The site on this DUF5655 domain-containing protein poses a problem of mixed chemistry. It spans both helix and strand, with charged side chains close to aliphatic and aromatic ones. A binder has to cover nonpolar surface while giving any polar group it buries a partner to replace water.

Target sequence: MSRKVIQAYLDEIEQLLVNCSNTYIEEYSAVILTTERANLRIRIRFALRYLLAVSEAFVIVDNQITYIDYRYHFQDEQNNLIFRYDSTPHFPNLPSFPHHKHLFDNVIACEKPYIADVLQEVMEFLEYK

Starting minibinder, 63 residues: RPYFLRFDDGTVIVAYLSSEEDLRRVREYLRGYSREEKERFVEGMREKLSEEDYEALRRAVLR

All the structures and binding outcomes here come from a model, and none has been measured. Each trial is made from and compared with the reference, meaning the best design so far. At first that is the starting binder, which the model cannot place on the target with confidence.

## Trial 1: Y16D and S19D

With Y16D and S19D, the binder is predicted to bind more weakly. Both substitutions put a carboxylate in a binder loop, and one also removes an aromatic ring. Burying charge is costly, but neither design has a reliable pose, so no contact explains the result.

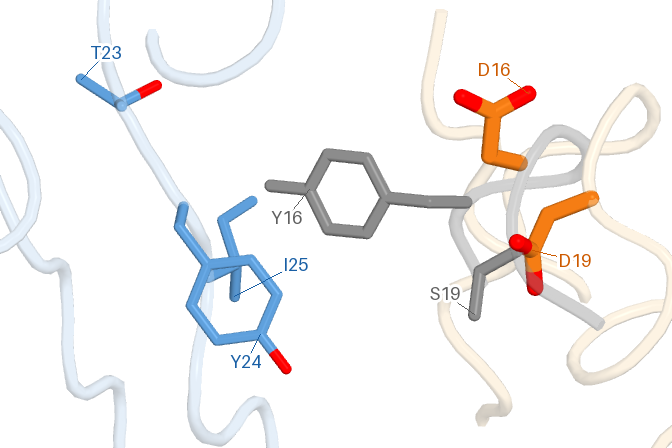
Y16D and S19D near target Thr23, Tyr24 and Ile25, with old side chains in gray, new ones in orange and target residues in blue. Each close-up shows one of several predicted models, with close polar atoms joined by dashes; some don't hold up in repeat predictions, and the text doesn't count them.

## Trial 2: T11Y and Y16D

Pairing T11Y with Y16D lowers predicted affinity. The binder's second strand gains a bulky ring while the following loop trades one for a charge, and the pose remains uncertain. Y16D is common to both trials so far, which makes it a suspect without isolating it.

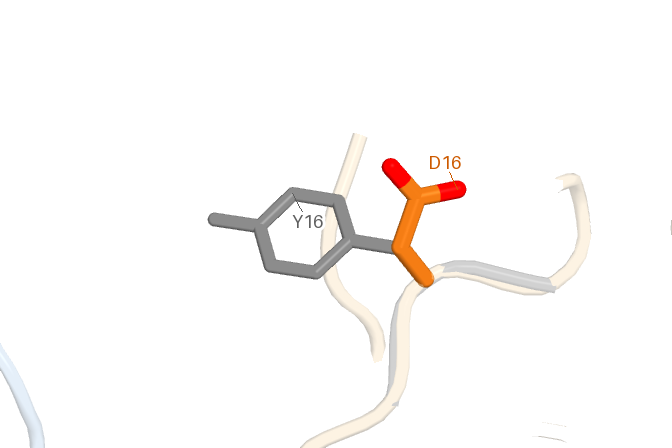
Y16D, with the old binder laid onto the new pose and no target residue near enough to draw.

## Trial 3: F4E and R6K

The predicted effect of F4E with R6K is negative. In the binder's first strand, a hydrophobic ring becomes an acid, and arginine gives way to lysine, which keeps the charge but offers fewer hydrogen bonds. Either could matter, and there is no dependable complex to decide between them.

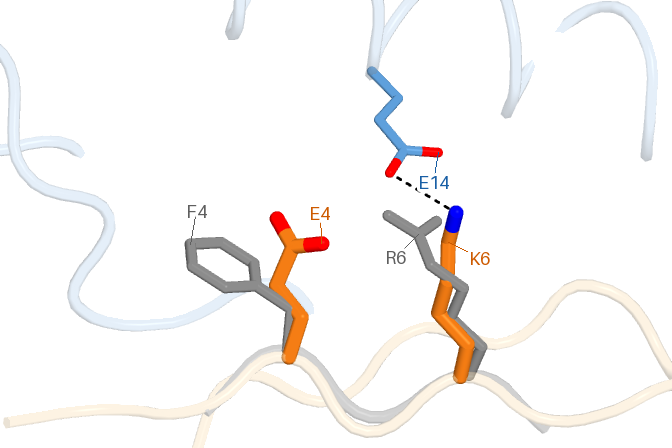
F4E and R6K near target Glu14, with the old binder laid onto the new pose.

## Trial 4: Y16F

Y16F alone makes the design less likely to bind, by the model. This binder loop residue keeps its ring and loses only its hydroxyl. That suggests the hydroxyl is useful, although the uncertain poses cannot identify a partner for it.

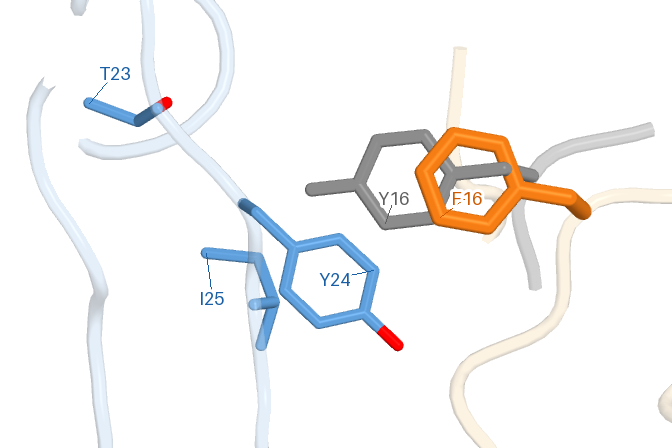
Y16F beside target Thr23, Tyr24 and Ile25.

## Trial 5: R6A and V14I

Combining R6A and V14I gives lower predicted affinity. The binder's first strand loses a long, positive side chain, and its second gains a little hydrophobic bulk. With no trustworthy contacts, the cause stays open, and the starting design remains the reference.

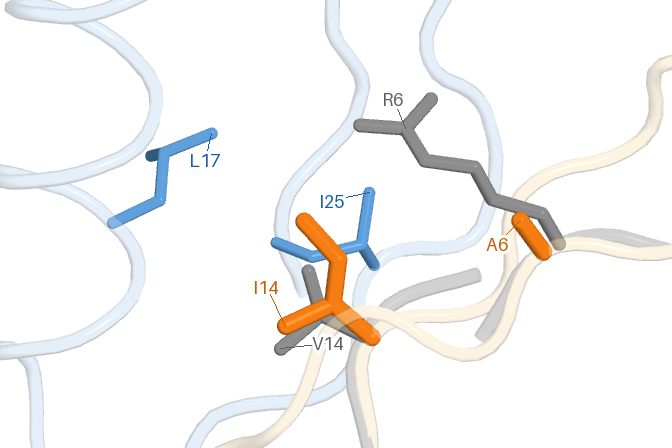
V14I and R6A with target Leu17 and Ile25, the old binder overlaid on the new pose.

## Trial 6: T11S

The T11S variant is predicted to bind more tightly and becomes the reference. Removing a methyl group from the binder's second strand is enough for the model to settle on a pose. Ser11 itself has no consistent contact with the target, so its contacts do not explain the gain.

The rest of the interface can now be read. Binder Phe4 lies against target Glu14, Leu17, Val18 and Tyr28. Binder Arg6 forms a salt bridge with target Glu14, and binder Val14 rests on target Ile25 and Tyr28.

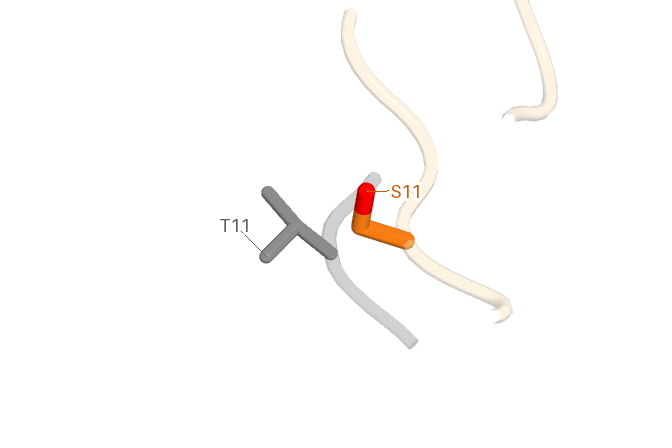
T11S, with no target residue close enough to be drawn.

## Trial 7: R1Y and F4H

R1Y together with F4H has a strongly negative predicted effect. In the reference, the binder's N-terminal Arg1 only grazes target Val18, whereas its Phe4 sits in a largely nonpolar patch between the target's helix and strand. The variant has no reliable pose. The old contacts point toward F4H, though this pair cannot separate the two.

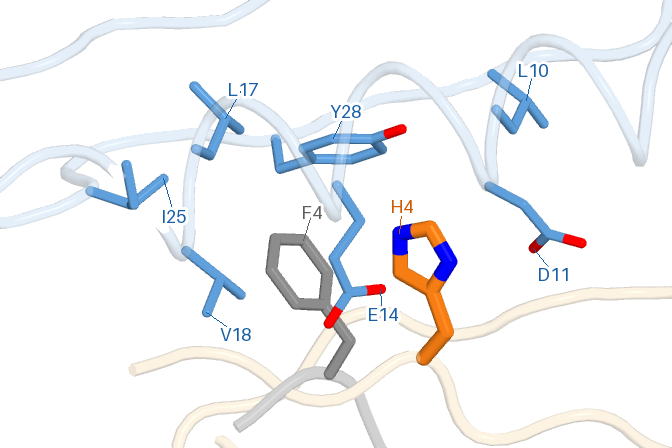
F4H among target Leu10, Asp11, Glu14, Leu17, Val18, Ile25 and Tyr28.

## Trial 8: F4H

With F4H alone, the binder is predicted to bind far more weakly. This substitution is enough to lose the defined pose, with no change at binder Arg1. Histidine is aromatic, but it is smaller and more polar than phenylalanine. Its ring nitrogens need hydrogen-bond partners, which probably makes it a poor match for target Leu17, Val18 and the ring of Tyr28.

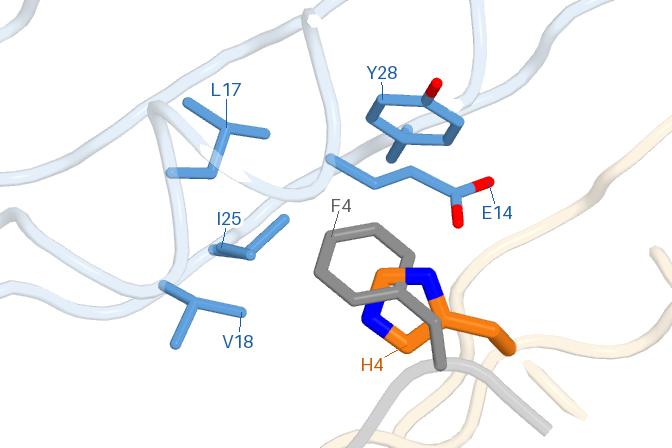
F4H with target Glu14, Leu17, Val18, Ile25 and Tyr28.

## Trial 9: R6S and V14F

R6S plus V14F leaves predicted affinity much lower, and the model no longer places the binder confidently. Serine is uncharged and cannot reproduce the salt bridge from binder Arg6 to target Glu14. Phenylalanine may also be too large for the space binder Val14 occupies against target Ile25 and Tyr28. Lost charge pairing, crowding or both could be responsible.

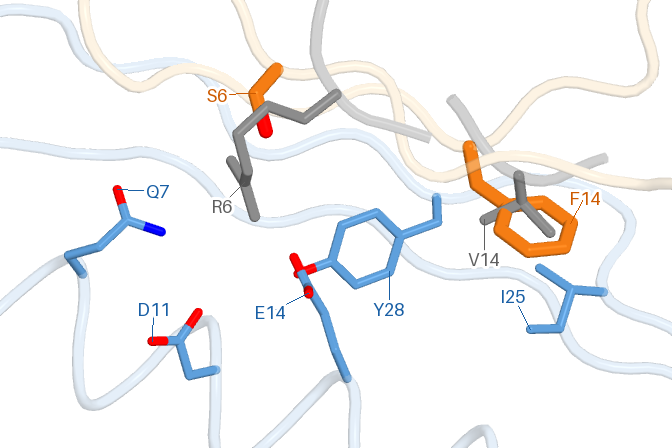
V14F and R6S with target Gln7, Asp11, Glu14, Ile25 and Tyr28.

## Trial 10: V12S and V14A

V12S and V14A together raise predicted affinity, and both join T11S in the reference. Previously, both valines of the binder's second strand leaned on target Tyr28, with Val14 also reaching target Ile25. Now the pose shifts, and the main chains hydrogen-bond directly: binder Ser12 with target Ala30, and binder Ala14 with target Tyr28, against which it still packs.

Other contacts appear too. Binder Phe4 reaches target Ile25, the backbone of binder Asp8 bonds to target Arg3, and binder Ser11 bonds to the backbone of target Ile32. Valine normally suits a strand well, but smaller side chains plausibly let these two backbones come close enough to pair. The credit belongs to the substitutions jointly.

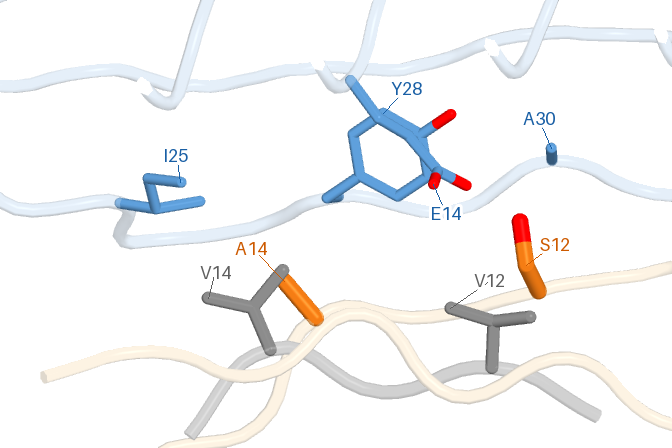
V12S and V14A with target Glu14, Ile25, Tyr28 and Ala30.

## Trial 11: D9Y and G10Q

With D9Y and G10Q, the model rates the design far less likely to bind. In the reference, binder Asp9 makes a backbone hydrogen bond to target Arg3, while binder Gly10 brushes target Arg3, Leu10 and Ile32. The variant has no settled pose.

These residues lie where the binder's loop enters its second strand. Aspartate and glycine both suit tight turns, so the larger replacements may distort the turn or crowd the target.

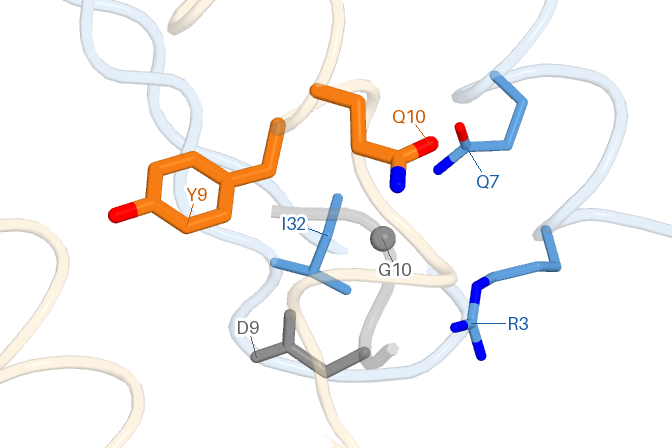
D9Y and G10Q near target Arg3, Gln7 and Ile32, with the variant laid onto the earlier design's pose.

## Trial 12: F4Y and D9T

The variant carrying F4Y and D9T is predicted to bind much more weakly, and its placement becomes uncertain. In the reference, binder Phe4 is surrounded by target Glu14, Leu17, Val18, Ile25 and Tyr28, where an added hydroxyl might lack room or a partner. Threonine could also reshape the loop through which binder Asp9 bonds to target Arg3. Neither explanation is tested separately.

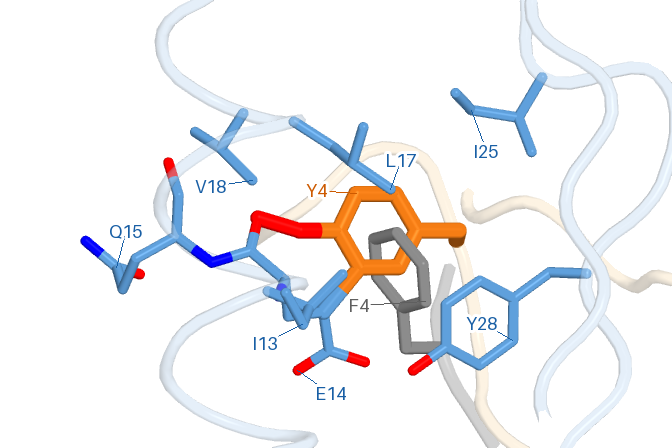
F4Y among target Ile13, Glu14, Gln15, Leu17, Val18, Ile25 and Tyr28.

## Trial 13: S11M and Y16I

For S11M with Y16I, the predicted effect is negative. Binder Met11 packs against target Val31 but gives up serine's hydrogen bond to the backbone of target Ile32. In the reference, binder Tyr16 lies on target Tyr24 and Ile25 and bonds to the Ile25 backbone, while its replacement, isoleucine, only skims Tyr24.

Binder Gly10 gains a main-chain bond with target Ile32, but the bonds from binder Asp8 to target Arg3 and from binder Ala14 to target Tyr28 disappear. The new contacts apparently do not repay the losses.

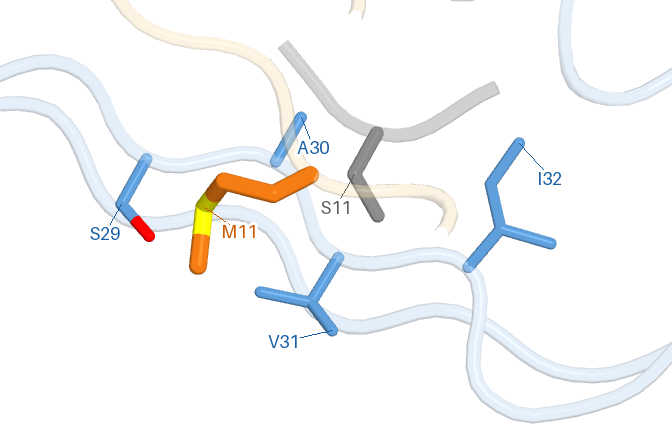
S11M beside target Ser29, Ala30, Val31 and Ile32.

## Trial 14: Y16D and Y29W

Predicted affinity is lower with Y16D and Y29W. Binder Asp16 keeps none of the tyrosine's contacts with target Tyr24 and Ile25. In the binder's first helix, Tyr29 has only a glancing contact with target Ser29, and Trp29 makes no lasting one.

Position 16 therefore looks the likelier cause. A need for both ring and hydroxyl would fit the aspartate, isoleucine and phenylalanine variants, although only phenylalanine is tested alone.

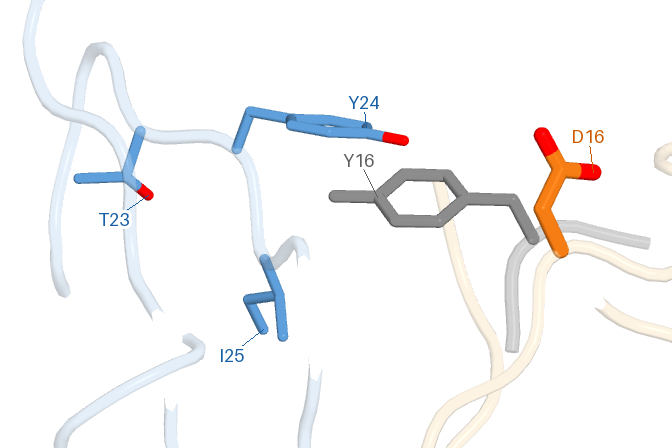
Y16D beside target Thr23, Tyr24 and Ile25.

## Trial 15: A14G and F41V

With A14G and F41V, the binder is predicted to bind far more tightly, and both substitutions pass into the reference. Binder Gly14 keeps the main-chain hydrogen bond with target Tyr28 but loses alanine's packing there, and binder Phe4 no longer packs against target Ile25. Position 41, in the binder's second helix, has no persistent target contact as either residue.

The contacts do not explain so large a gain. Glycine may ease the fit between the strands, or valine may alter the binder's internal packing, and neither can take the credit alone.

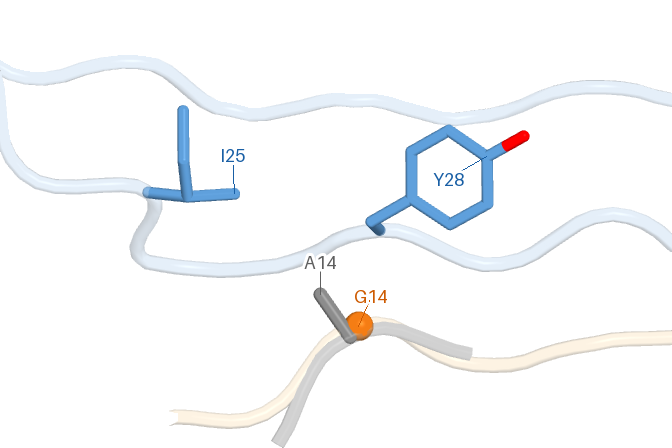
A14G next to target Ile25 and Tyr28.

## Trial 16: D8E and I13E

D8E and I13E make the design much less likely to bind, by the model. The pose shifts, and binder Glu8 is left in marginal contact with target Arg3, without the backbone hydrogen bond of Asp8. Binder Ile13 only grazes target Tyr28, and Glu13 does little more at target Tyr28 and Ser29. The longer acid may disturb the loop, while a charge in place of isoleucine may destabilize the binder's second strand.

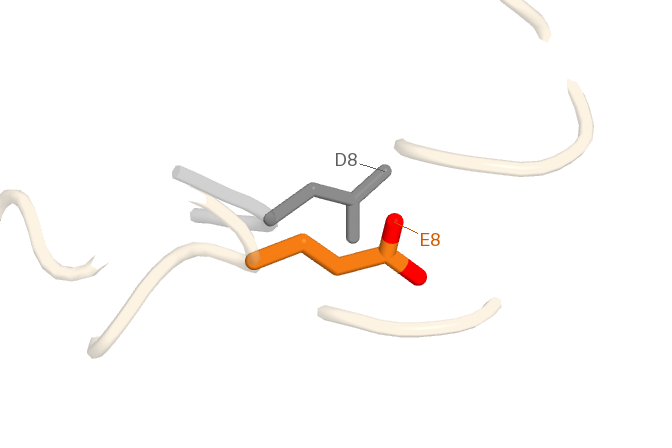
D8E, with no target residue within drawing range.

## The best design and what the target wants

The highest-ranked design is that of trial 15, which differs from the start by T11S, V12S, V14G and F41V. It is predicted to bind far more tightly than the start, with a confidently modelled interface.

Final sequence: RPYFLRFDDGSSIGAYLSSEEDLRRVREYLRGYSREEKERVVEGMREKLSEEDYEALRRAVLR

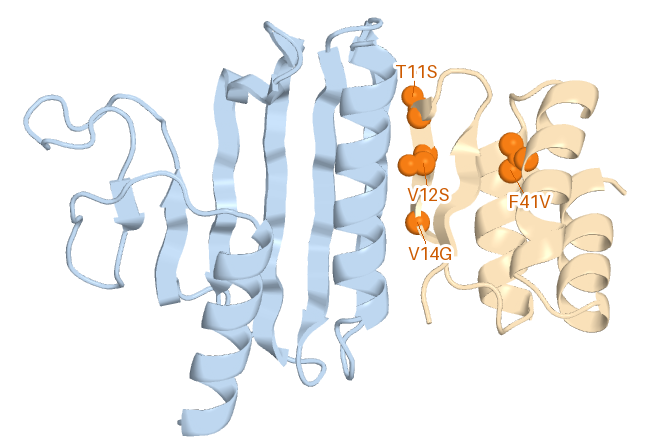
The whole final complex, with the target in pale blue, the binder in pale orange and side chains that differ from the start as orange spheres.

The predictions favor a binder strand that pairs directly with the target's backbone, with Ser12 opposite target Ala30 and Gly14 opposite target Tyr28. Small residues suit this stretch, including binder Ser11, which bonds to the backbone of target Ile32. Variants with more bulk than valine at binder position 14 rank lower and those with less rank higher, though each carries a second substitution. Binder Val41 accompanies Gly14, and its own contribution is unknown.

Beside that strand, the predictions favor larger side chains with distinct jobs. Binder Phe4 supplies a nonpolar ring against target Glu14, Leu17 and Tyr28. Binder Arg6 supplies a long, positive side chain that forms salt bridges with target Asp11 and Glu14 and a hydrogen bond with target Gln7. Binder Tyr16 covers target Tyr24 and Ile25 and bonds to the backbone of Ile25, a residue that binder Pro2 also rests on. The binder's Asp8, Asp9 and Gly10 are best kept, since their backbone engages target Arg3 and Gln7.

By the model, the things to avoid are added polarity at binder position 4, loss of arginine at 6, loss of the ring or hydroxyl at 16, changes to the turn at 8 to 10, and extra bulk or charge along the pairing strand.